Mutating an antibody Fv against Zygosaccharomyces ZYRO0C16302p

The target is ZYRO0C16302p from Zygosaccharomyces, possibly just one domain of it: MRYEWSLFELHRLIFLEERLTELKELLGSNLNLDKLAINEHTTRIDLLQEHDDSINRFTIFCNAEMRVPMVLCFAGEDQWIQLLCSWLKSQGVIVLPIELDSQAMLSVADEIIGLKSYDTKLIFDVTTTDRNLRKLELEVDKESFQRLTRELTSHTALQDIIVPYIYQRSGMIIEKLPLTMISFTGAASITHDKIVVSSWSNDTLKKLLEVVQ

The starting Fv, numbered sequentially along each chain: VH: EVQLQESGPSLVKPSQTLSLTCSVTGDSIAGEELSWIRKFPGNKLEYMGYIDYADGTNYHPSLKSRISITRDTSKNQHYLQLSSVTTEDTATYYCANRLLRYWGEGTLVTVSA VL: DIVLTQSPATLSVTPGDSVSLSCRASQSVGNHLHWYQQKSHESPRLLIKYANQLKSGIPSRFSGSGSGTDFTLSINSVETEDFGMYFCQQTNAHPWTFGGGTKLEIK

Folding the sequences together gives this model.
């Protein structure tokens, strides 16, 4: 996918479908709004902005029963998300960028890849342990990843595969290091504030909504 | 540029399930979200529904009880299933991207005993 | 459902003529009205998006106008390659709907 996904918590429900005229004045007339009932308590609103040959995507999940009643996922050019966020704030909505901690990143990554294997890269922030080192990059090739997943049960979490493998090969204990990125070649890249995927799934979005809460 | 190609059986018996595949090649960004459209004899076009980048679906209300649109991103394929077909489902079936900017070549499906 | 009524159903012209095709919506669709061409044995292709925005690569002899309920596709100096079916489509409300089409044919 060309766009990186940025994520925001929105506190206060707002009925965007009733405000489409205002949103078109803000974001341009080439704006499409779709509303989807996901279940009895959760709705999803898609705003699709067609600009030349590209599409900026705003996906908003609404569930009044949750601690975070709205979650915004955005993929597109930054100017448009800044306009929407400013407008939301003017309407009394509290807008907070989501920052995933290391465990949330691993949980989302695990859901994205499922049982598949990839050339995998992990980056850790080591500046708190050695001021002369800034990052530690570790790689697991696809074939090694495949071997590890074949030898383990289907309930094994991604962390439980990679941490022992790295210790076994290098002697390094990476559990305590802050993860700043995990990347699967050709499939996904996840940082604290960005998710790059070739495609989402319902299960990935459900996991994301869970970890935000 | 994305290229879309429909495939599946050209003849289906009444009461069976019509199953079609849309294969996506080229620019994968445009092919992440697909729609299905059909053209009846007499040149009437019907928008059947779409599947989005996160498996969200939106179906034409008249088809909602019979239609399923799914995808397999590892194969770059999207699927249409229409259950309990009748001769009134005879049409040329097209896949297209979500906003109908790119269309497949279409495949004629005849529902006949 | 929003009904799109296209007129005329058939339009017979000589190459070089200028023509207008009409699409009327049963309720306002704003600018969410799009025009497609379908030639014999081909798939539809987009000509005009959002009432008046010519898709890249479409000849400038095609243009669109209108908003709300009344829309027009115009072709200045019809060429032999332009004969075929023309459909309007709205994306203002689900279900998205198409017009019944106008057949442009040689006189």
């Amino acid at each position: 996918m060309r766009y990186e996904w940025s994520l925001f918590e929105l506190h206060r429900l707002i009925f965007l479908e009733e405000r489409l005229t205002e949103l078109k004045e803000l974001l341009g007339s080439n704006l499409n709004l779709d509303k989807l009932a996901i279940n009895e308590h959760t709705t999803r609103i898609d705003l699709l902005q067609e600009h030349d040959d590209s599409i900026n995507r705003f996906t908003i999940f609404c569930n009044a029963e949750m601690r975070v009643p709205m979650v915004l996922c955005f993929a597109g050019e930054d100017q448009w998300i800044q306009l929407l966020c400013s407008w939301l704030k003017s309407q009394g909505v509290i807008v907070l960028p989501i920052e995933l901690d290391s465990q949330a990143m691993l949980s989302v990554a695990d859901e994205i890849i499922g049982l598949k294997s990839y050339d995998t890269k992990l980056i850790f922030d080591v500046t708190t342990t050695d001021r002369n080192l800034r990052k530690l990059e570790l790689e697991v090739d696809k074939e090694s990843f495949q071997r590890l997943t074949r030898e383990l049960t289907s309930h094994t979490a991604l962390q439980d595969i990679i941490v022992p493998y790295i210790y076994q090969r290098s002697g390094m204990i990476i559990e305590k290091l802050p993860l700043t990125m995990i990347s699967f070649t050709g499939a996904a890249s996840i940082t604290h504030d960005k998710i790059v995927v070739s495609s989402w799934s319902n299960d990935t979005l459900k996991k994301l909504l869970e970890v935000v809460q | 540029e994305v290229q879309l190609q429909e495939s599946g059986p050209s003849l289906v018996k009444p009461s069976q399930t019509l199953s079609l595949t849309c294969s996506v090649t080229g620019d994968s960004i445009a092919g992440e979200e697909l729609s299905w459209i059909r053209k009846f004899p007499g040149n009437k076009l019907e928008y059947m529904g779409y599947i989005d980048y996160a498996d969200g679906t939106n179906y034409h209300p008249s088809l909602k009880s019979r239609i399923s649109i799914t995808r397999d991103t590892s194969k770059n394929q999207h699927y249409l299933q229409l259950s309990s077909v009748t001769t009134e489902d005879t049409a040329t079936y097209y896949c297209a991207n979500r906003l109908l900017r790119y269309w497949g070549e279409g495949t004629l499906v005849t529902v006949s005993a | 459902d929003i009904v799109l009524t296209q007129s005329p159903a058939t339009l017979s012209v000589t190459p070089g003529d200028s023509v207008s095709l009409s699409c009327r919506a049963s309720q306002s669709v704003g600018n969410h009205l799009h025009w497609y061409q379908q030639k014999s044995h081909e798939s539809p292709r987009l000509l005009i998006k959002y009432a008046n925005q010519l898709k890249s690569g479409i000849p400038s002899r095609f243009s669109g106008s209108g908003s709300g309920t009344d829309f027009t596709l115009s072709i200045n100096s019809v060429e032999t390659e332009d004969f075929g079916m023309y459909f309007c489509q709205q994306t203002n409300a689900h279900p998205w709907t198409f017009g019944g089409g106008t057949k442009l044919e040689i006189k």

Every structure and binding outcome here comes from computation, and nothing was tested experimentally.

Step 1. VH A54→D with VH L99→N is predicted to be strongly deleterious. In the starting design, A54 in CDR-H2 rests against target L205, while L99 in CDR-H3 grazes target N32, E50 and I55. The variant cannot be placed reliably, so there are no new contacts to read. Polar groups may be costly beside these hydrophobic neighbors, but either mutation could be responsible.

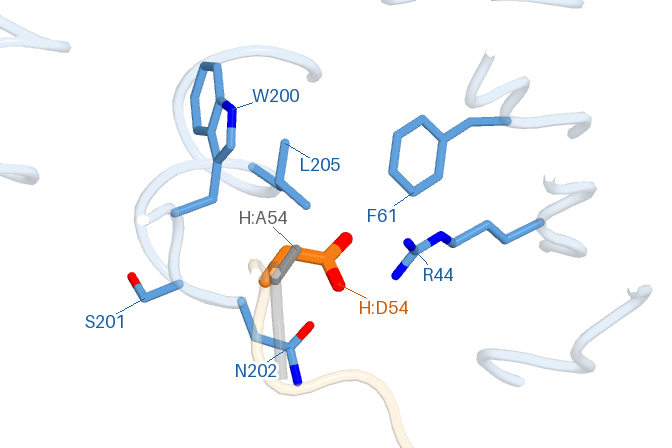
VH A54→D overlaid on the earlier pose near target R44, W200 and L205, with the old side chain gray, the new one orange and target residues blue. Throughout, dashed lines are the polar contacts of just the one model drawn; a bond that most other predictions lack is treated as absent in the text.

Step 2. VH E32→N plus VH G56→S is expected to help. Both replace glancing contacts with hydrogen bonds: VH N32 in CDR-H1 bonds to the backbone of target S198, and VH S56 in CDR-H2 reaches target N202. VH Y53 also gains packing against target Y3 and R44, though VH R71 loses its bond to the target W200 backbone. Small polar side chains seem to suit these polar partners. Both mutations carry forward into the best design so far.

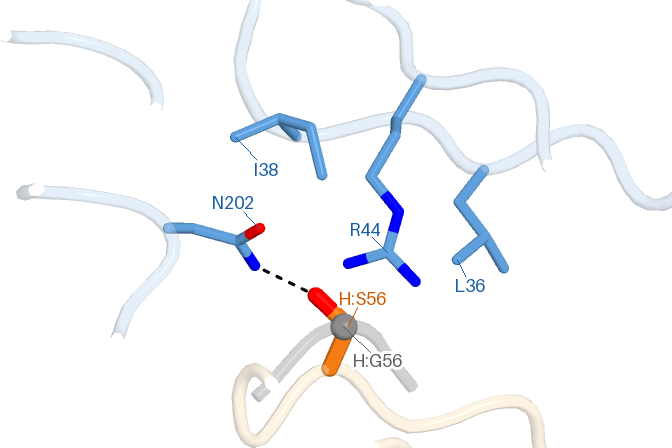
VH G56→S with target L36, I38, R44 and N202.

Step 3. With VH A54→T and VH L99→T, the Fv is much less likely to bind, by the model. T54 trades alanine's contact with target S201 for a hydrogen bond to target R44 and packing against L205. However, T99 only brushes target E50, which leucine lay against, and the bond between VH S56 and target N202 disappears. Those losses may outweigh the gains, and the pair is dropped.

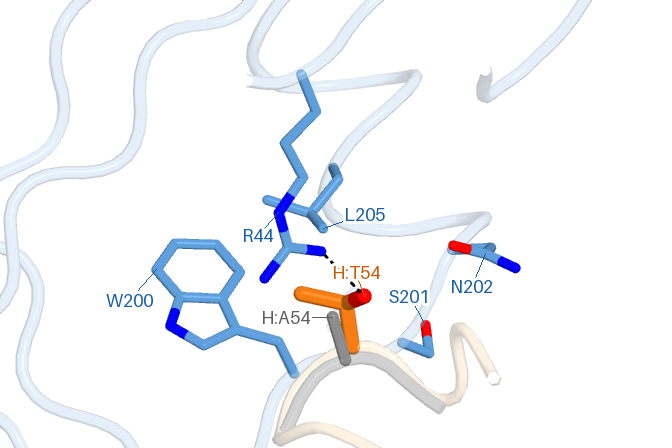
VH A54→T among target R44, W200, S201, N202 and L205.

Step 4. Combining VH A54→V and VH R101→Y is expected to hurt. V54 moves from target S201 to W200 and L205, and forms a backbone hydrogen bond with N202. In CDR-H3, Y101 touches and hydrogen-bonds to target E50, but cannot replace arginine's salt bridge. VL Y50 also loses its hold on that glutamate. Weaker engagement of this acidic site is a plausible cause, and neither mutation is kept.

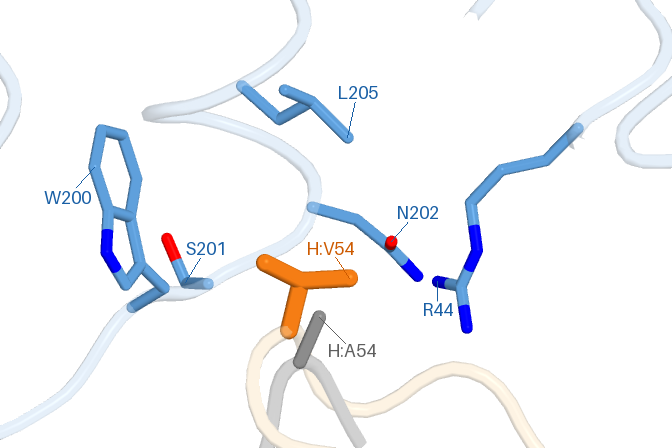
VH A54→V beside target W200, N202 and L205.

Step 5. VL Y50→Q together with VL Q53→Y is predicted to be highly deleterious. In the best design so far, these CDR-L2 residues work side by side: Y50 lies against target N30 and E50 and hydrogen-bonds to the latter, while Q53 bonds to target N30. The swapped version has no dependable pose, which suggests that the placement of ring and amide matters. The original arrangement stays.

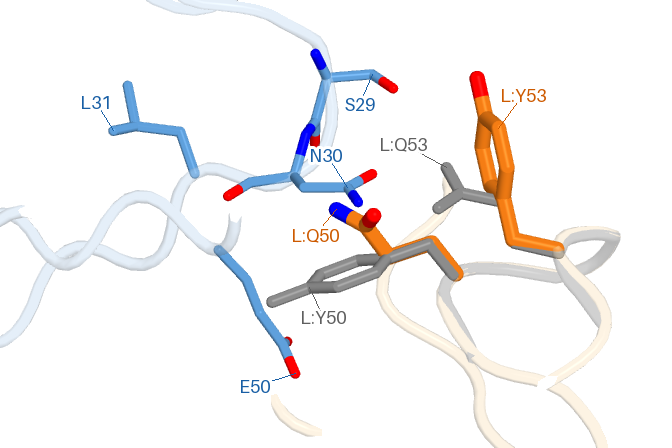
VL Y50→Q and Q53→Y superimposed on the earlier pose, near target N30 and E50.

Step 6. VH Y50→I and VH L99→F make the design more likely to bind, by the model. I50 in CDR-H2 gives up tyrosine's hydrogen bond to target D34 and finds no lasting replacement. F99, however, extends leucine's contact with target E50 to include N32, L48 and I55. Nearby, VH R98 loses its salt bridge to target D46, and VL K49 switches from target E50 to D52. A flat ring covering this partly hydrophobic strand surface is the likeliest benefit, though it is not isolated. This becomes the best design so far.

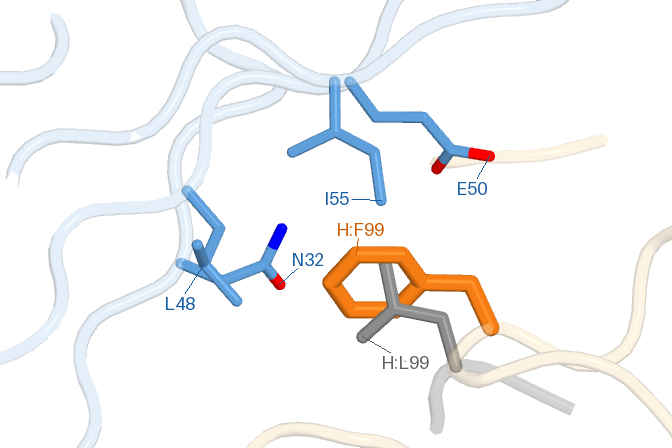
VH L99→F with target N32, L48, E50 and I55.

Step 7. VH A54→T, this time with VH F99→V, is expected to hurt badly. T54 again hydrogen-bonds to target R44, keeping alanine's contact with W200 but not S201. V99 only skims the patch that phenylalanine covered, and VL H32 and Y50 both lose hydrogen bonds to target N32. Valine may be too short here, although threonine could share the blame. Both are discarded.

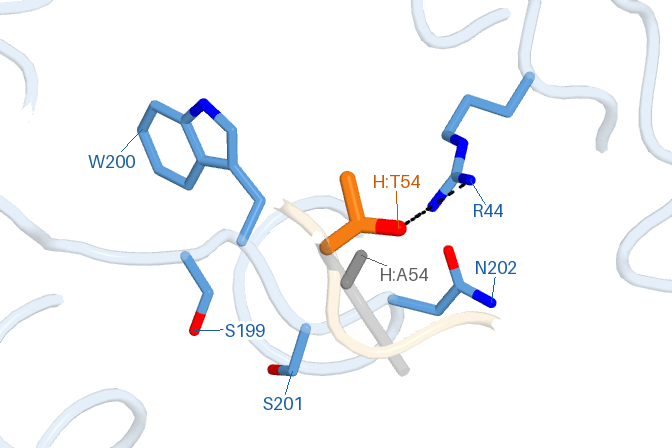
VH A54→T near target R44, W200 and S201.

Step 8. The model makes VH D52→E with VH F99→M far less likely to bind. VH D52 in CDR-H2 forms a salt bridge with target R44 while sitting close to the acidic D46, so a longer side chain could upset that balance. Methionine stays hydrophobic but lacks the rigid face that F99 presents to target L48 and I55. No trustworthy complex emerges to check either idea, and the best design so far stands.

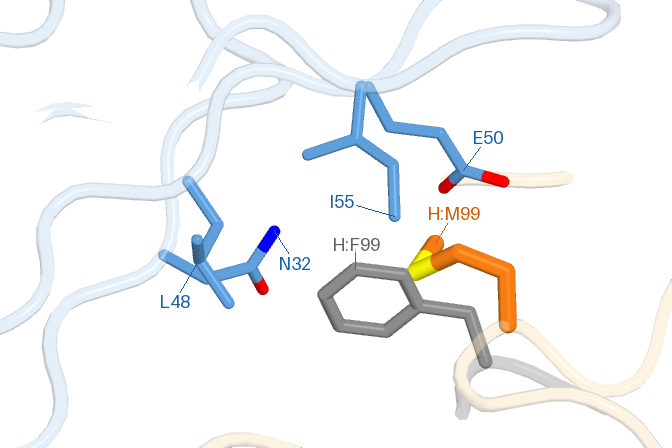
VH F99→M placed on the earlier pose, with target N32, L48, E50 and I55.

Step 9. For VH D27→R plus VH F99→W, the predicted effect is severely deleterious. D27 in CDR-H1 has only marginal contact with target M1, whereas F99 is well seated. The variant has no reliable placement. Tryptophan may be too bulky for the site, but the charge reversal cannot be ruled out. Neither is retained.

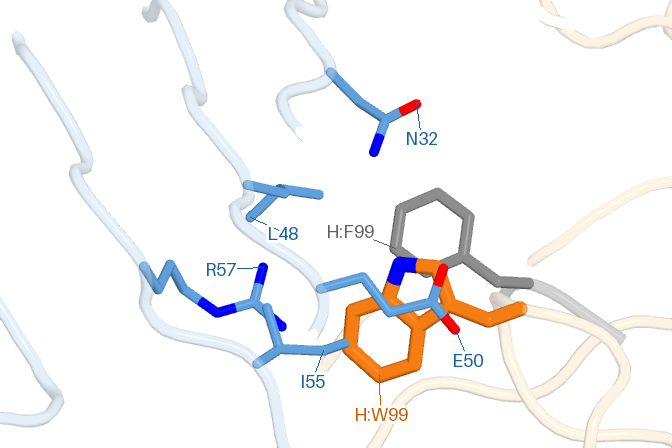
VH F99→W overlaid on the earlier pose, near target L48, E50, I55 and R57.

Step 10. VH A54→H and VH N58→R, both in CDR-H2, are predicted to be beneficial. Where alanine touched target W200 and S201, histidine also reaches R44, T59 and L205, and hydrogen-bonds to T59 and the W200 backbone. A polar ring seems well matched to this mixed pocket. VH R58 bonds to the backbone of target K35, where asparagine had no steady partner. Meanwhile, VH Y53 exchanges its bonds to target D46 and T59 for the backbone of V197 and S198. The pair joins the best design so far.

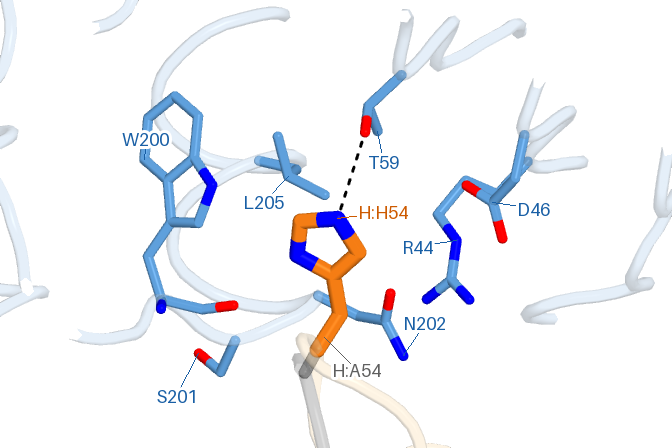
VH A54→H among target R44, T59, W200, S201 and L205.

Step 11. Reverting through VH H54→A and VH F99→L is expected to hurt. Alanine keeps only target S201, leucine keeps only target E50, and VH Y53 lets go of the target V197 and S198 backbone. The loss of coverage fits the idea that the rings are useful, without separating their contributions. Both rings stay.

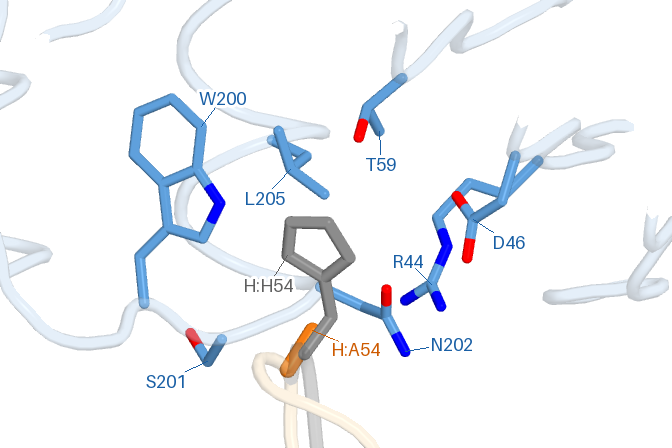
VH H54→A with target R44, T59, W200, S201 and L205.

Step 12. VH I29→V with VH Y53→W is predicted to be neutral. V29 in CDR-H1 preserves isoleucine's contacts with target M1 and Y3. W53 still lies against target Y3, W5, S198 and S199, but exchanges W200 for R57 and loses tyrosine's backbone hydrogen bonds. VH H54 gains a bond to target W200, so gains and losses may cancel. The best design so far is unchanged.

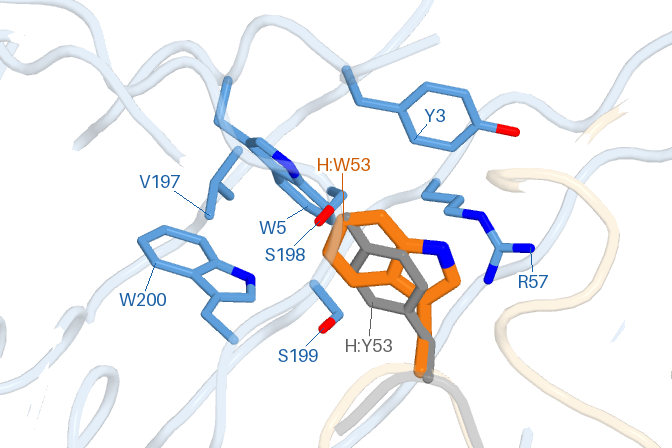
VH Y53→W near target Y3, W5, R57, S198 and W200.

Step 13. VH H54→A paired with VH S56→G leaves the Fv less likely to bind, by the model. Alanine makes only faint contact with the histidine's pocket, and glycine gives up serine's hydrogen bonds to target R44 and N202. As in step 11, VH Y53 loses its bonds to the target V197 and S198 backbone, suggesting that H54 helps position its neighbor. The reversions are not adopted.

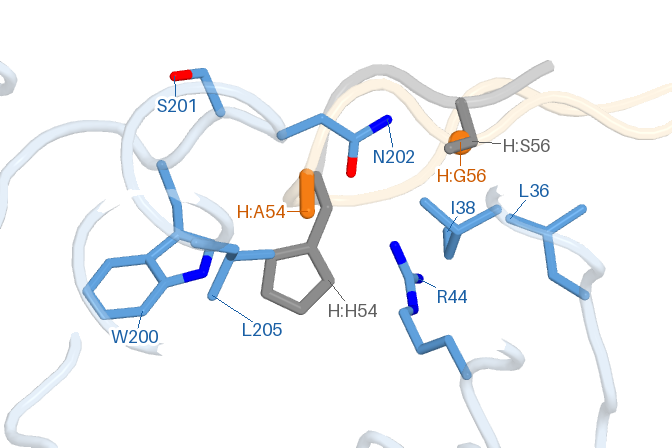
VH H54→A and S56→G with target R44, W200, N202 and L205.

Step 14. VH D52→E with VH F99→I is expected to hurt greatly. The mutations alter the salt-bridge partner of target R44 and remove the ring from target L48 and I55, and no credible pose results. Glutamate also appears in step 8, which makes it suspect, but both variants lack F99 too, so the cause is unresolved. The pair is dropped.

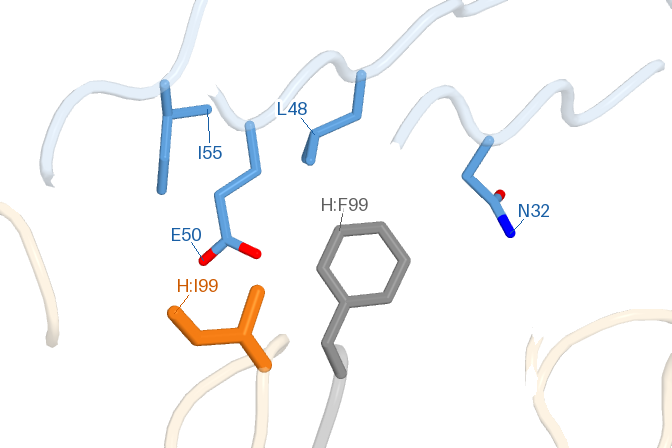
VH F99→I superimposed on the earlier pose, beside target N32, L48, E50 and I55.

The best design overall comes from step 10 and carries VH E32→N, Y50→I, A54→H, G56→S, N58→R and L99→F, with VL unchanged. Its modelled interface is confident, and it is predicted to be far more likely to bind than the start.

Its sequence is: VH: EVQLQESGPSLVKPSQTLSLTCSVTGDSIAGNELSWIRKFPGNKLEYMGIIDYHDSTRYHPSLKSRISITRDTSKNQHYLQLSSVTTEDTATYYCANRFLRYWGEGTLVTVSA VL: DIVLTQSPATLSVTPGDSVSLSCRASQSVGNHLHWYQQKSHESPRLLIKYANQLKSGIPSRFSGSGSGTDFTLSINSVETEDFGMYFCQQTNAHPWTFGGGTKLEIK

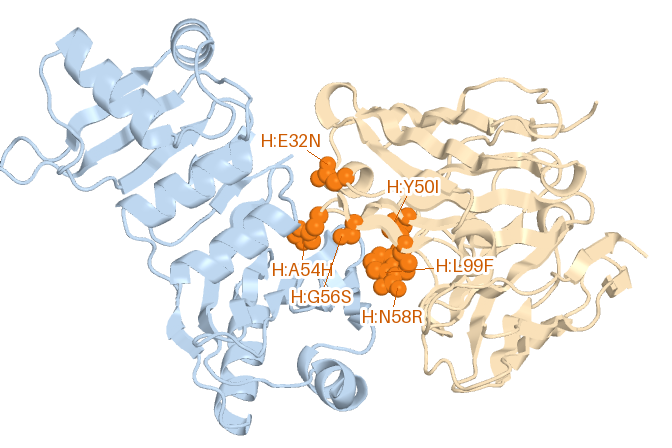
The whole final complex, with the target pale blue, the binder pale orange and side chains that differ from the start as orange spheres.

For this target, the predictions favor phenylalanine at VH 99 over target L48, E50 and I55, and histidine at VH 54 between target R44, T59 and W200. VH 53 suits an aromatic, tyrosine or tryptophan, against target Y3 and W5. Small polar residues at VH 32 and 56, and arginine at VH 58, supply hydrogen bonds. The favored design also keeps salt bridges from VH E33, D52, R98 and R101 to target R57, R44, D34 and E50 respectively, with VL H32, Y50 and Q53 holding the region around target N30 and N32.

The predictions disfavor variants with small or acidic residues at VH 54, smaller, flexible or oversized residues at VH 99, glutamate at VH 52, tyrosine at VH 101, or the VL 50/53 swap. Since every mutation comes with a partner, these preferences for single positions remain inferences.